The target was citrate lyase holo-[acyl-carrier protein] synthase from Lactobacillaceae.

Target sequence: MVAIFQTGQPQTITDVLDNRDARVALQQQLLKQYPMQTLIAIKLNIPGPIKNNDQLRRLFSAGINRFYDQLKAQTRHFQTVTQWDKPTGNELFIVVELDPTAVKKLAVEFEDHDHLGRLFDVDVVHAGNARALSRSDFQMPVRKCLLCNREAKDCARSRRHSVLELQTRISEIYTAEFDSDGGRQ

Starting binder sequence: MERVRIEGRNVKVYAIDARSGRFLAEQKPDQLLPAKGDEVEIDGVRYRVVEVPLGLNEDISVLLERLN

Here is the predicted structure of the unmutated complex.
Amino acid sequence: MVAIFQTGQPQTITDVLDNRDARVALQQQLLKQYPMQTLIAIKLNIPGPIKNNDQLRRLFSAGINRFYDQLKAQTRHFQTVTQWDKPTGNELFIVVELDPTAVKKLAVEFEDHDHLGRLFDVDVVHAGNARALSRSDFQMPVRKCLLCNREAKDCARSRRHSVLELQTRISEIYTAEFDSDGGRQ
Amino acid sequence: MERVRIEGRNVKVYAIDARSGRFLAEQKPDQLLPAKGDEVEIDGVRYRVVEVPLGLNEDISVLLERLN
């Protein structure tokens, strides 16, 4: 049962890697353009070859609105500088006038404790660092698996959950968020 | 079937025992990503690639079956 994964343009590993290269290049350009600000690169983390469709766009938009609400509670000095809507997925790039540590704390809070945030990767990048800030850099709890209490990295590396299982959980989250009929139809 | 070129990319590949799900090794291939049907050797043990799934994250896993 993969109700929301029935449509979309299937992506290959090459498509994903090409997009990753484009993201790195864009991040470098943005850090040069906004050298005194913190960059947020936010996207859904979706298993399987279908990375984007109308349902996934809807999930993305809802999660981004919730993230904006949390960001607005910290500062009003941010702007979205790029948005991608590609077959490889939706991505948003935000620059913010807030300390990278504070932004990372906000990113982790969203990823771990927001119902939709659990589906997102929120990367925090600053000009003084060649790579995105990590949870271990700030002694924050490791990310937990979407389906169980194991660490996300270990769970993914061991193939604990199939693509079908993960897609099923994402479809359940979609239904709970958007189907006001309670799934009775 | 098109082979995935990775020469010049920073790609980490996680080798996983297909039967048990156990992590075997992290690999850094030179030119091409291992594909279904390829043979690989890890610590003296021969394996065949049975699947290269698109999972979570942009890290890549190859599922290996041990050859006798």

All structures and effects on binding described here were computed, and none was measured experimentally.

The first step, N10→D in a binder loop, was predicted to weaken binding greatly. N10 had hydrogen-bonded through its backbone to target R20, but the variant could not be placed reliably on the target. Aspartate keeps that backbone, so the contacts did not explain the loss.

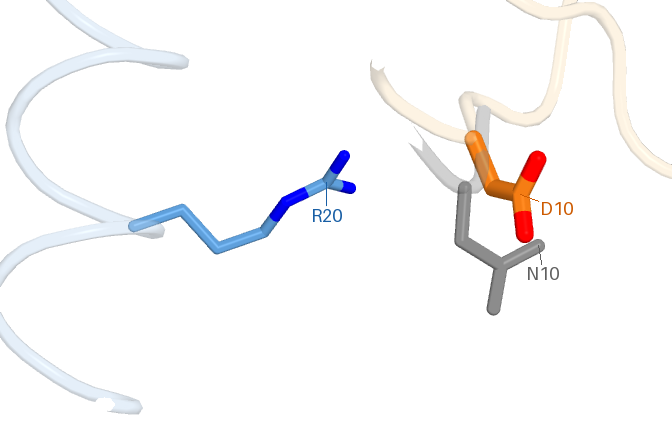
N10→D near target R20, with the old side chain in gray, the new one in orange and target residues in blue. These views use one predicted model apiece and draw its polar contacts as dashes; the text follows the consensus of the predictions, so the two can differ.

The loop swap G21→N left predicted binding about the same. Glycine and asparagine both only grazed target S158 and R159, so the added amide found no partner. The starting design remained the parent sequence.

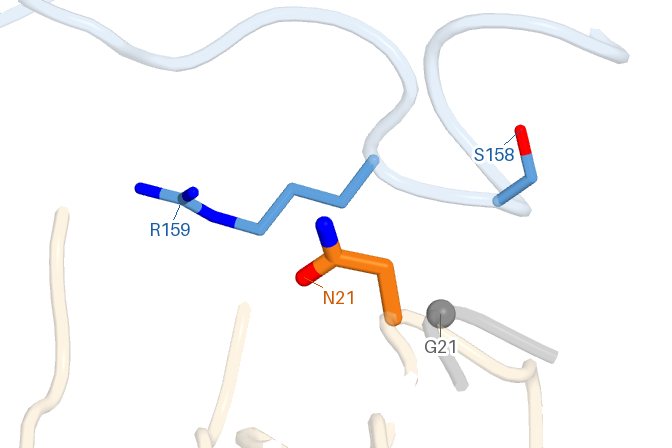
G21→N beside target S158 and R159.

With V4→S, the design was less likely to bind, by the model. The loop valine had lightly brushed target I13, T14 and L17, whereas serine hydrogen-bonded to T14. Elsewhere, binder G55 gained a backbone hydrogen bond to target K51, and binder N57 lost its backbone bond to target N45. A small nonpolar group may suit this partly hydrophobic edge better.

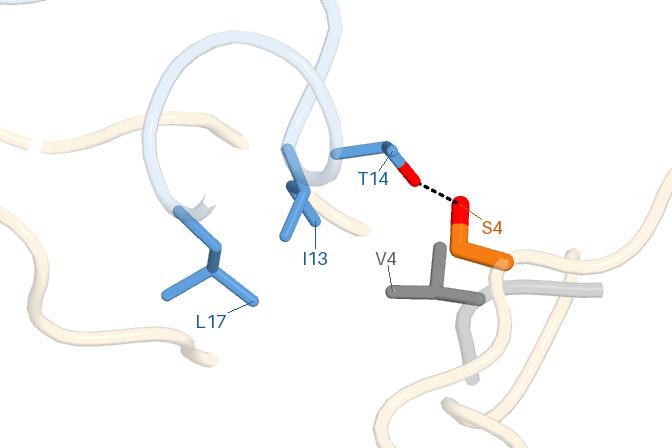
V4→S with target I13, T14 and L17.

E58→Y, in the binder's fifth strand, was predicted to weaken binding. Glutamate had rested against target V16 and formed a salt bridge with target R23. Tyrosine kept the V16 contact and reached target K43, and the bond between binder G55 and target K51 appeared again, but these gains apparently could not replace the charge pair.

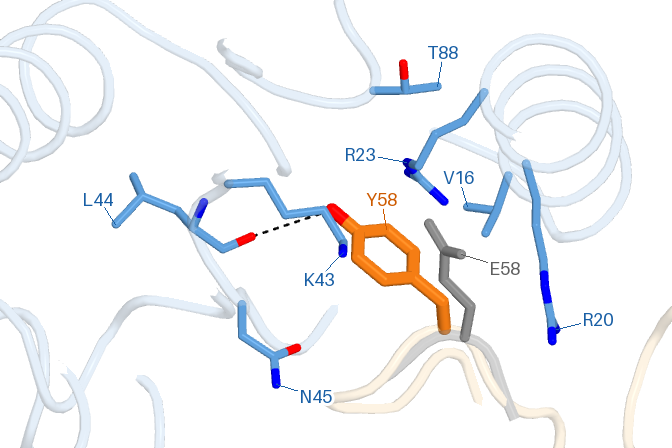
E58→Y among target residues including V16, R20, R23 and K43.

Shortening an acid in the fourth strand, E51→D, made no appreciable difference to predicted binding. Neither residue touched the target consistently, and the loss of contacts from binder L54 to target T12 and P49, and from binder L56 to target I46, was tolerated.

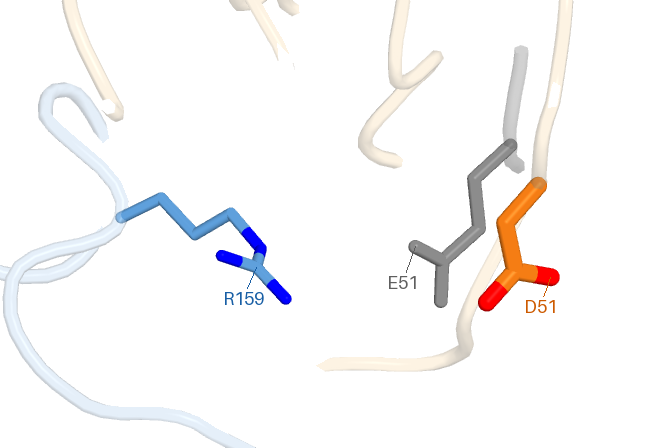
E51→D shown with target R159.

N10→G was predicted to strengthen binding and was carried into the parent sequence. Glycine kept the backbone hydrogen bond to target R20. Binder R9 gained a hydrogen bond to the backbone of target L17, and binder E58 gained a salt bridge with R20, although binder L56 and I60 lost contact with target I46 and L17, respectively. Glycine allows backbone angles that are difficult for asparagine or aspartate, which may have let the loop settle against the target helix.

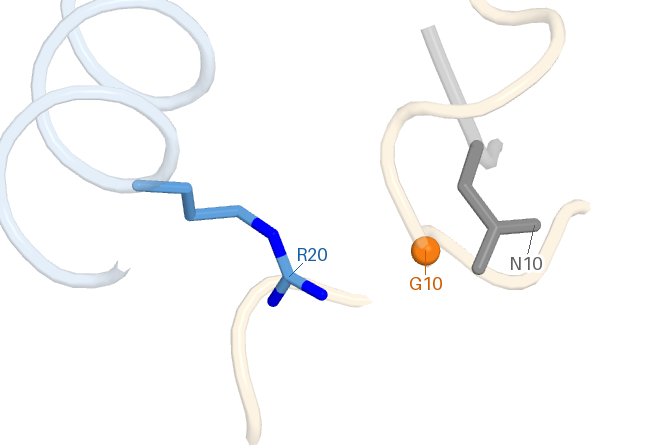
N10→G next to target R20.

Predicted binding was essentially unchanged by P53→R in the fourth strand. Proline had only skimmed target R159 and V163, and arginine made no lasting contact, plausibly because it faced another positive charge. Binder L54 also lost its backbone hydrogen bond to target G48. The swap was not kept.

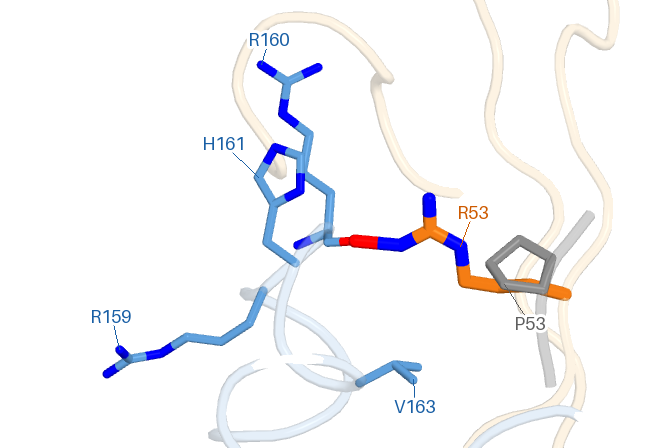
P53→R near target R159, R160, H161 and V163.

E58→M made the design much less likely to bind, by the model. In the parent sequence, glutamate now lay against target V16 and R20 and paired with both R20 and R23. Methionine retained only contact with R20, suggesting that a flexible nonpolar chain could not stand in for an acid between these arginines.

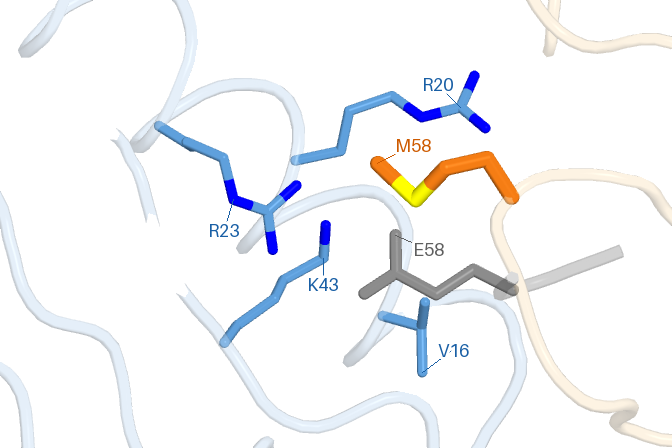
E58→M with target V16, R20, R23 and K43.

For the loop swap R9→V, the model predicted much weaker binding. Arginine had lain along target L17, hydrogen-bonded to its backbone and formed salt bridges with target D18 and D21. With valine, no dependable binding arrangement emerged. The short, neutral side chain presumably lacked both the reach and the charge for this acidic patch.

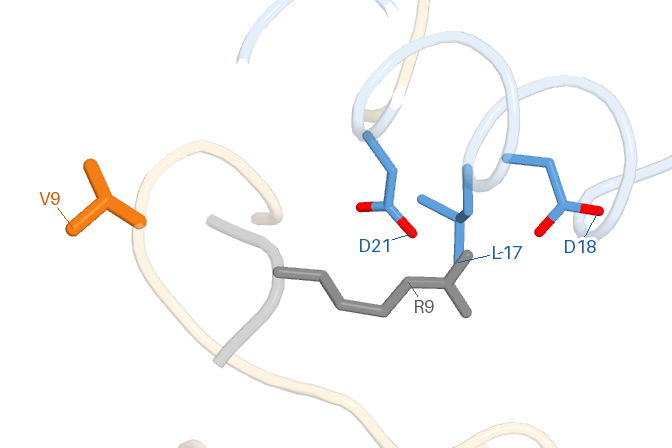
R9→V, overlaid on the parent sequence's pose, with target L17, D18 and D21.

E58→Q was predicted to weaken binding sharply. Glutamine lost the salt bridges to target R20 and R23 and the contact with V16, leaving only a glancing approach to target K43, although binder I60 regained target L17. Because glutamine is nearly the same shape as glutamate, this step pointed most clearly to a need for negative charge.

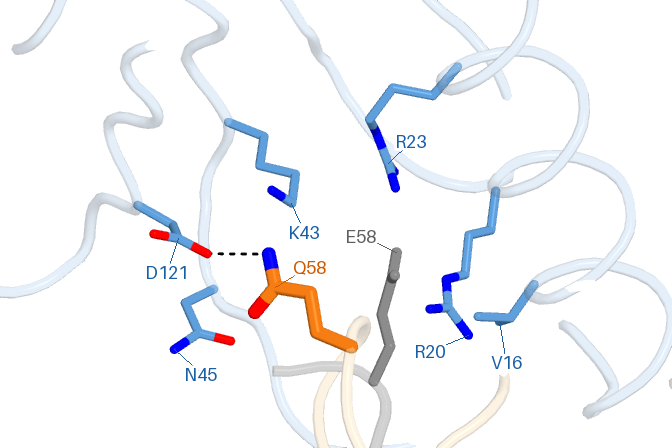
E58→Q among target residues including V16, R20, R23 and K43.

Trimming the fourth strand with L54→A left the design far less likely to bind, by the model. Leucine had nestled against target I13 and V16 while its backbone hydrogen-bonded to that of target G48. Alanine lost that bond and scarcely reached I13 or G48. Binder L56 also lost contact with target N45, while binder I60 regained target L17. A methyl group was probably too small to seat the strand.

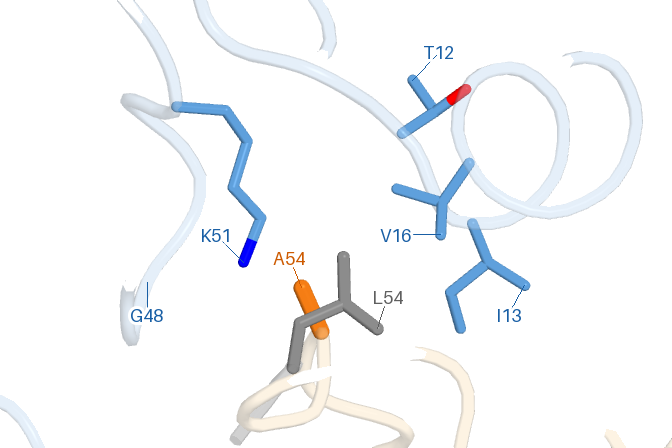
L54→A with target T12, I13, V16, G48 and K51.

P53→E made the design more likely to bind, by the model, and joined N10→G in the parent sequence. Where proline had made only faint contact, glutamate lay against target R159 and V163 and formed a salt bridge with R159. Binder V11 also gained contact with target R20. Charge complementarity was the likely benefit, since arginine at this position had brought no gain.

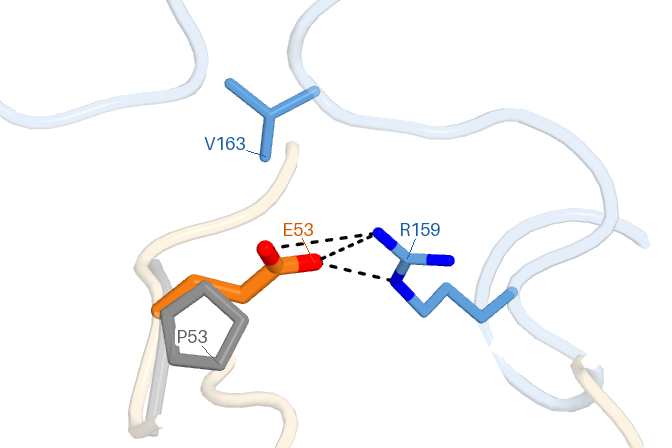
P53→E beside target R159 and V163.

L54→T had little net effect on predicted binding, and leucine was retained. Threonine gave up leucine's contact with target I13 but kept V16 and the backbone pairing with G48. It also added hydrogen bonds to the G48 backbone and to target K51. These polar contacts, which an alanine side chain cannot make, appeared to offset the smaller hydrophobic surface.

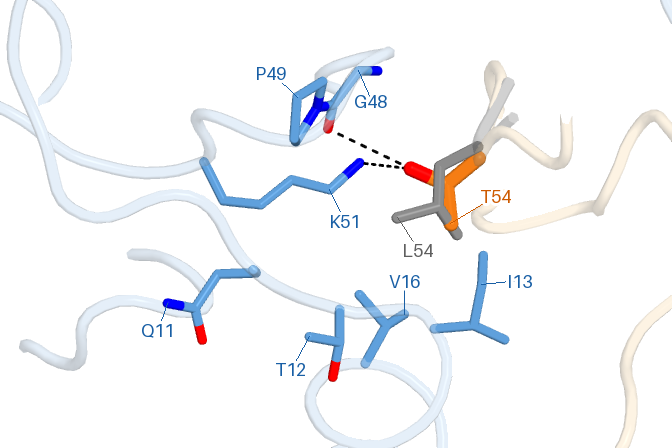
L54→T among target residues including I13, V16, G48 and K51.

A large loss of binding was predicted for the loop swap N57→P. Asparagine had hydrogen-bonded to target N45 through both its backbone and its side chain. Proline only brushed target K43, N45, I46 and K51, although binder L56 regained I46. Its ring has neither a backbone NH nor a polar side group, which probably accounted for the loss.

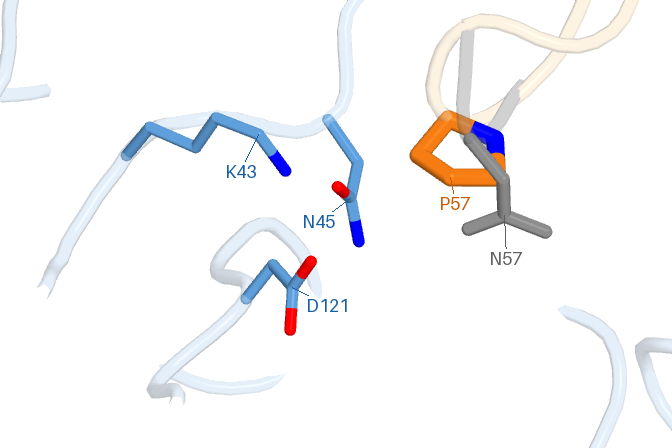
N57→P with target K43, N45 and D121.

N57→D left the design about as likely to bind, by the model, and was not adopted. Aspartate preserved the hydrogen bonding to target N45, though it placed a negative charge near target D121. Together with the proline result, this suggested that bonding to N45 mattered more than neutrality.

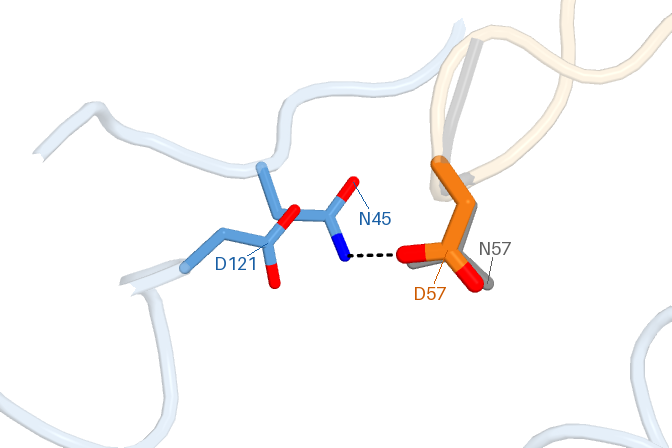
N57→D near target N45 and D121.

E53→M was predicted to weaken binding. Methionine still lay against target R159 but lost the salt bridge and the contact with V163, and binder L54 no longer sat closely against target G48. This supported the inference that glutamate contributed through its charge as well as its length.

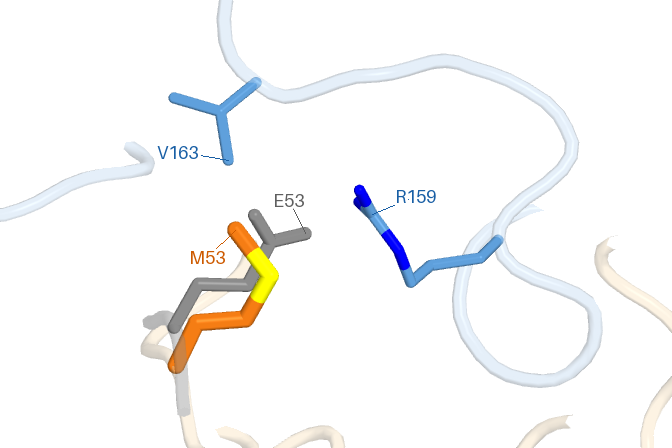
E53→M beside target R159 and V163.

By the model, V4→Y made binding much less likely. Valine had just skimmed target T14 and L17, whereas tyrosine pressed against T14 and hydrogen-bonded to it. The added contacts did not explain the decline, but, as with serine, a hydrogen bond to T14 came with a poorer prediction.

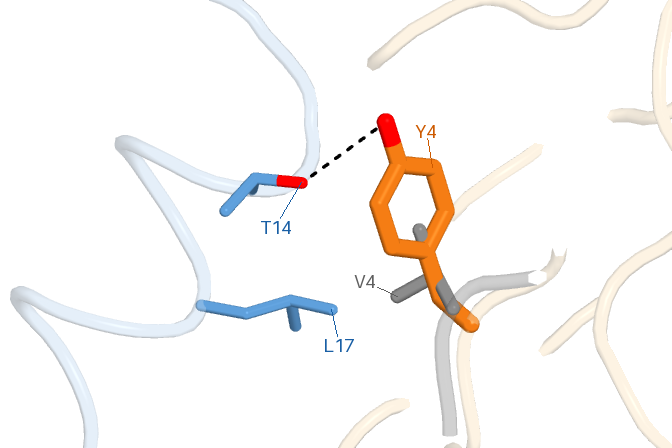
V4→Y with target T14 and L17.

R9→Q lowered the predicted binding strength. Glutamine kept the contact with target L17 and a backbone hydrogen bond to target R20, and it hydrogen-bonded to D21. However, the salt bridges to D18 and D21 and the bond to the L17 backbone disappeared, as did the bond from binder G10 to R20. A long polar chain seemed to recover part of what valine could not, with the positive charge still missed.

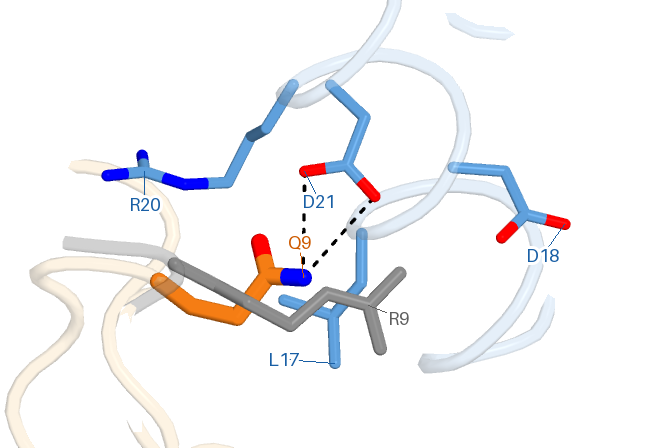
R9→Q with target L17, D18, R20 and D21.

The best design overall carried N10→G + P53→E. It was predicted to bind far more strongly than the starting design, and its interface was modelled with confidence.

Final binder sequence: MERVRIEGRGVKVYAIDARSGRFLAEQKPDQLLPAKGDEVEIDGVRYRVVEVELGLNEDISVLLERLN

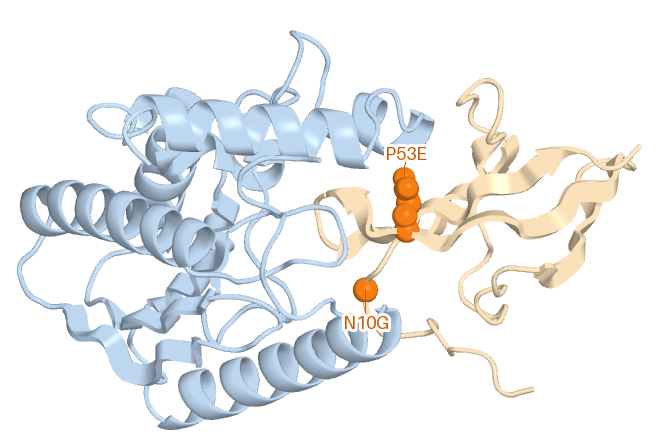
The final complex, with the target in pale blue, the binder in pale orange and the side chains changed from the start as orange spheres.

For this target, the predictions favored matching charges at separate patches: binder R9 against target D18 and D21, binder E58 against target R20 and R23, and binder E53 against target R159. They also favored glycine at binder position 10, leucine or threonine at 54 to engage target V16 and G48, and asparagine or aspartate at 57 to hydrogen-bond with target N45. Further contacts ran from binder V11, L33, V52 and I60 to the target helix bearing I13 and L17, from binder Y14, F23, I16 and L63 to target R157 or R159, and from binder L56 to target N45, P47 and L166, although none of these binder positions was varied. The swaps tried at binder positions 21 and 51 made little difference. The predictions argued against neutralizing binder positions 9, 53 or 58, placing aspartate at 10, alanine at 54 or proline at 57, and trading binder V4 for serine or tyrosine.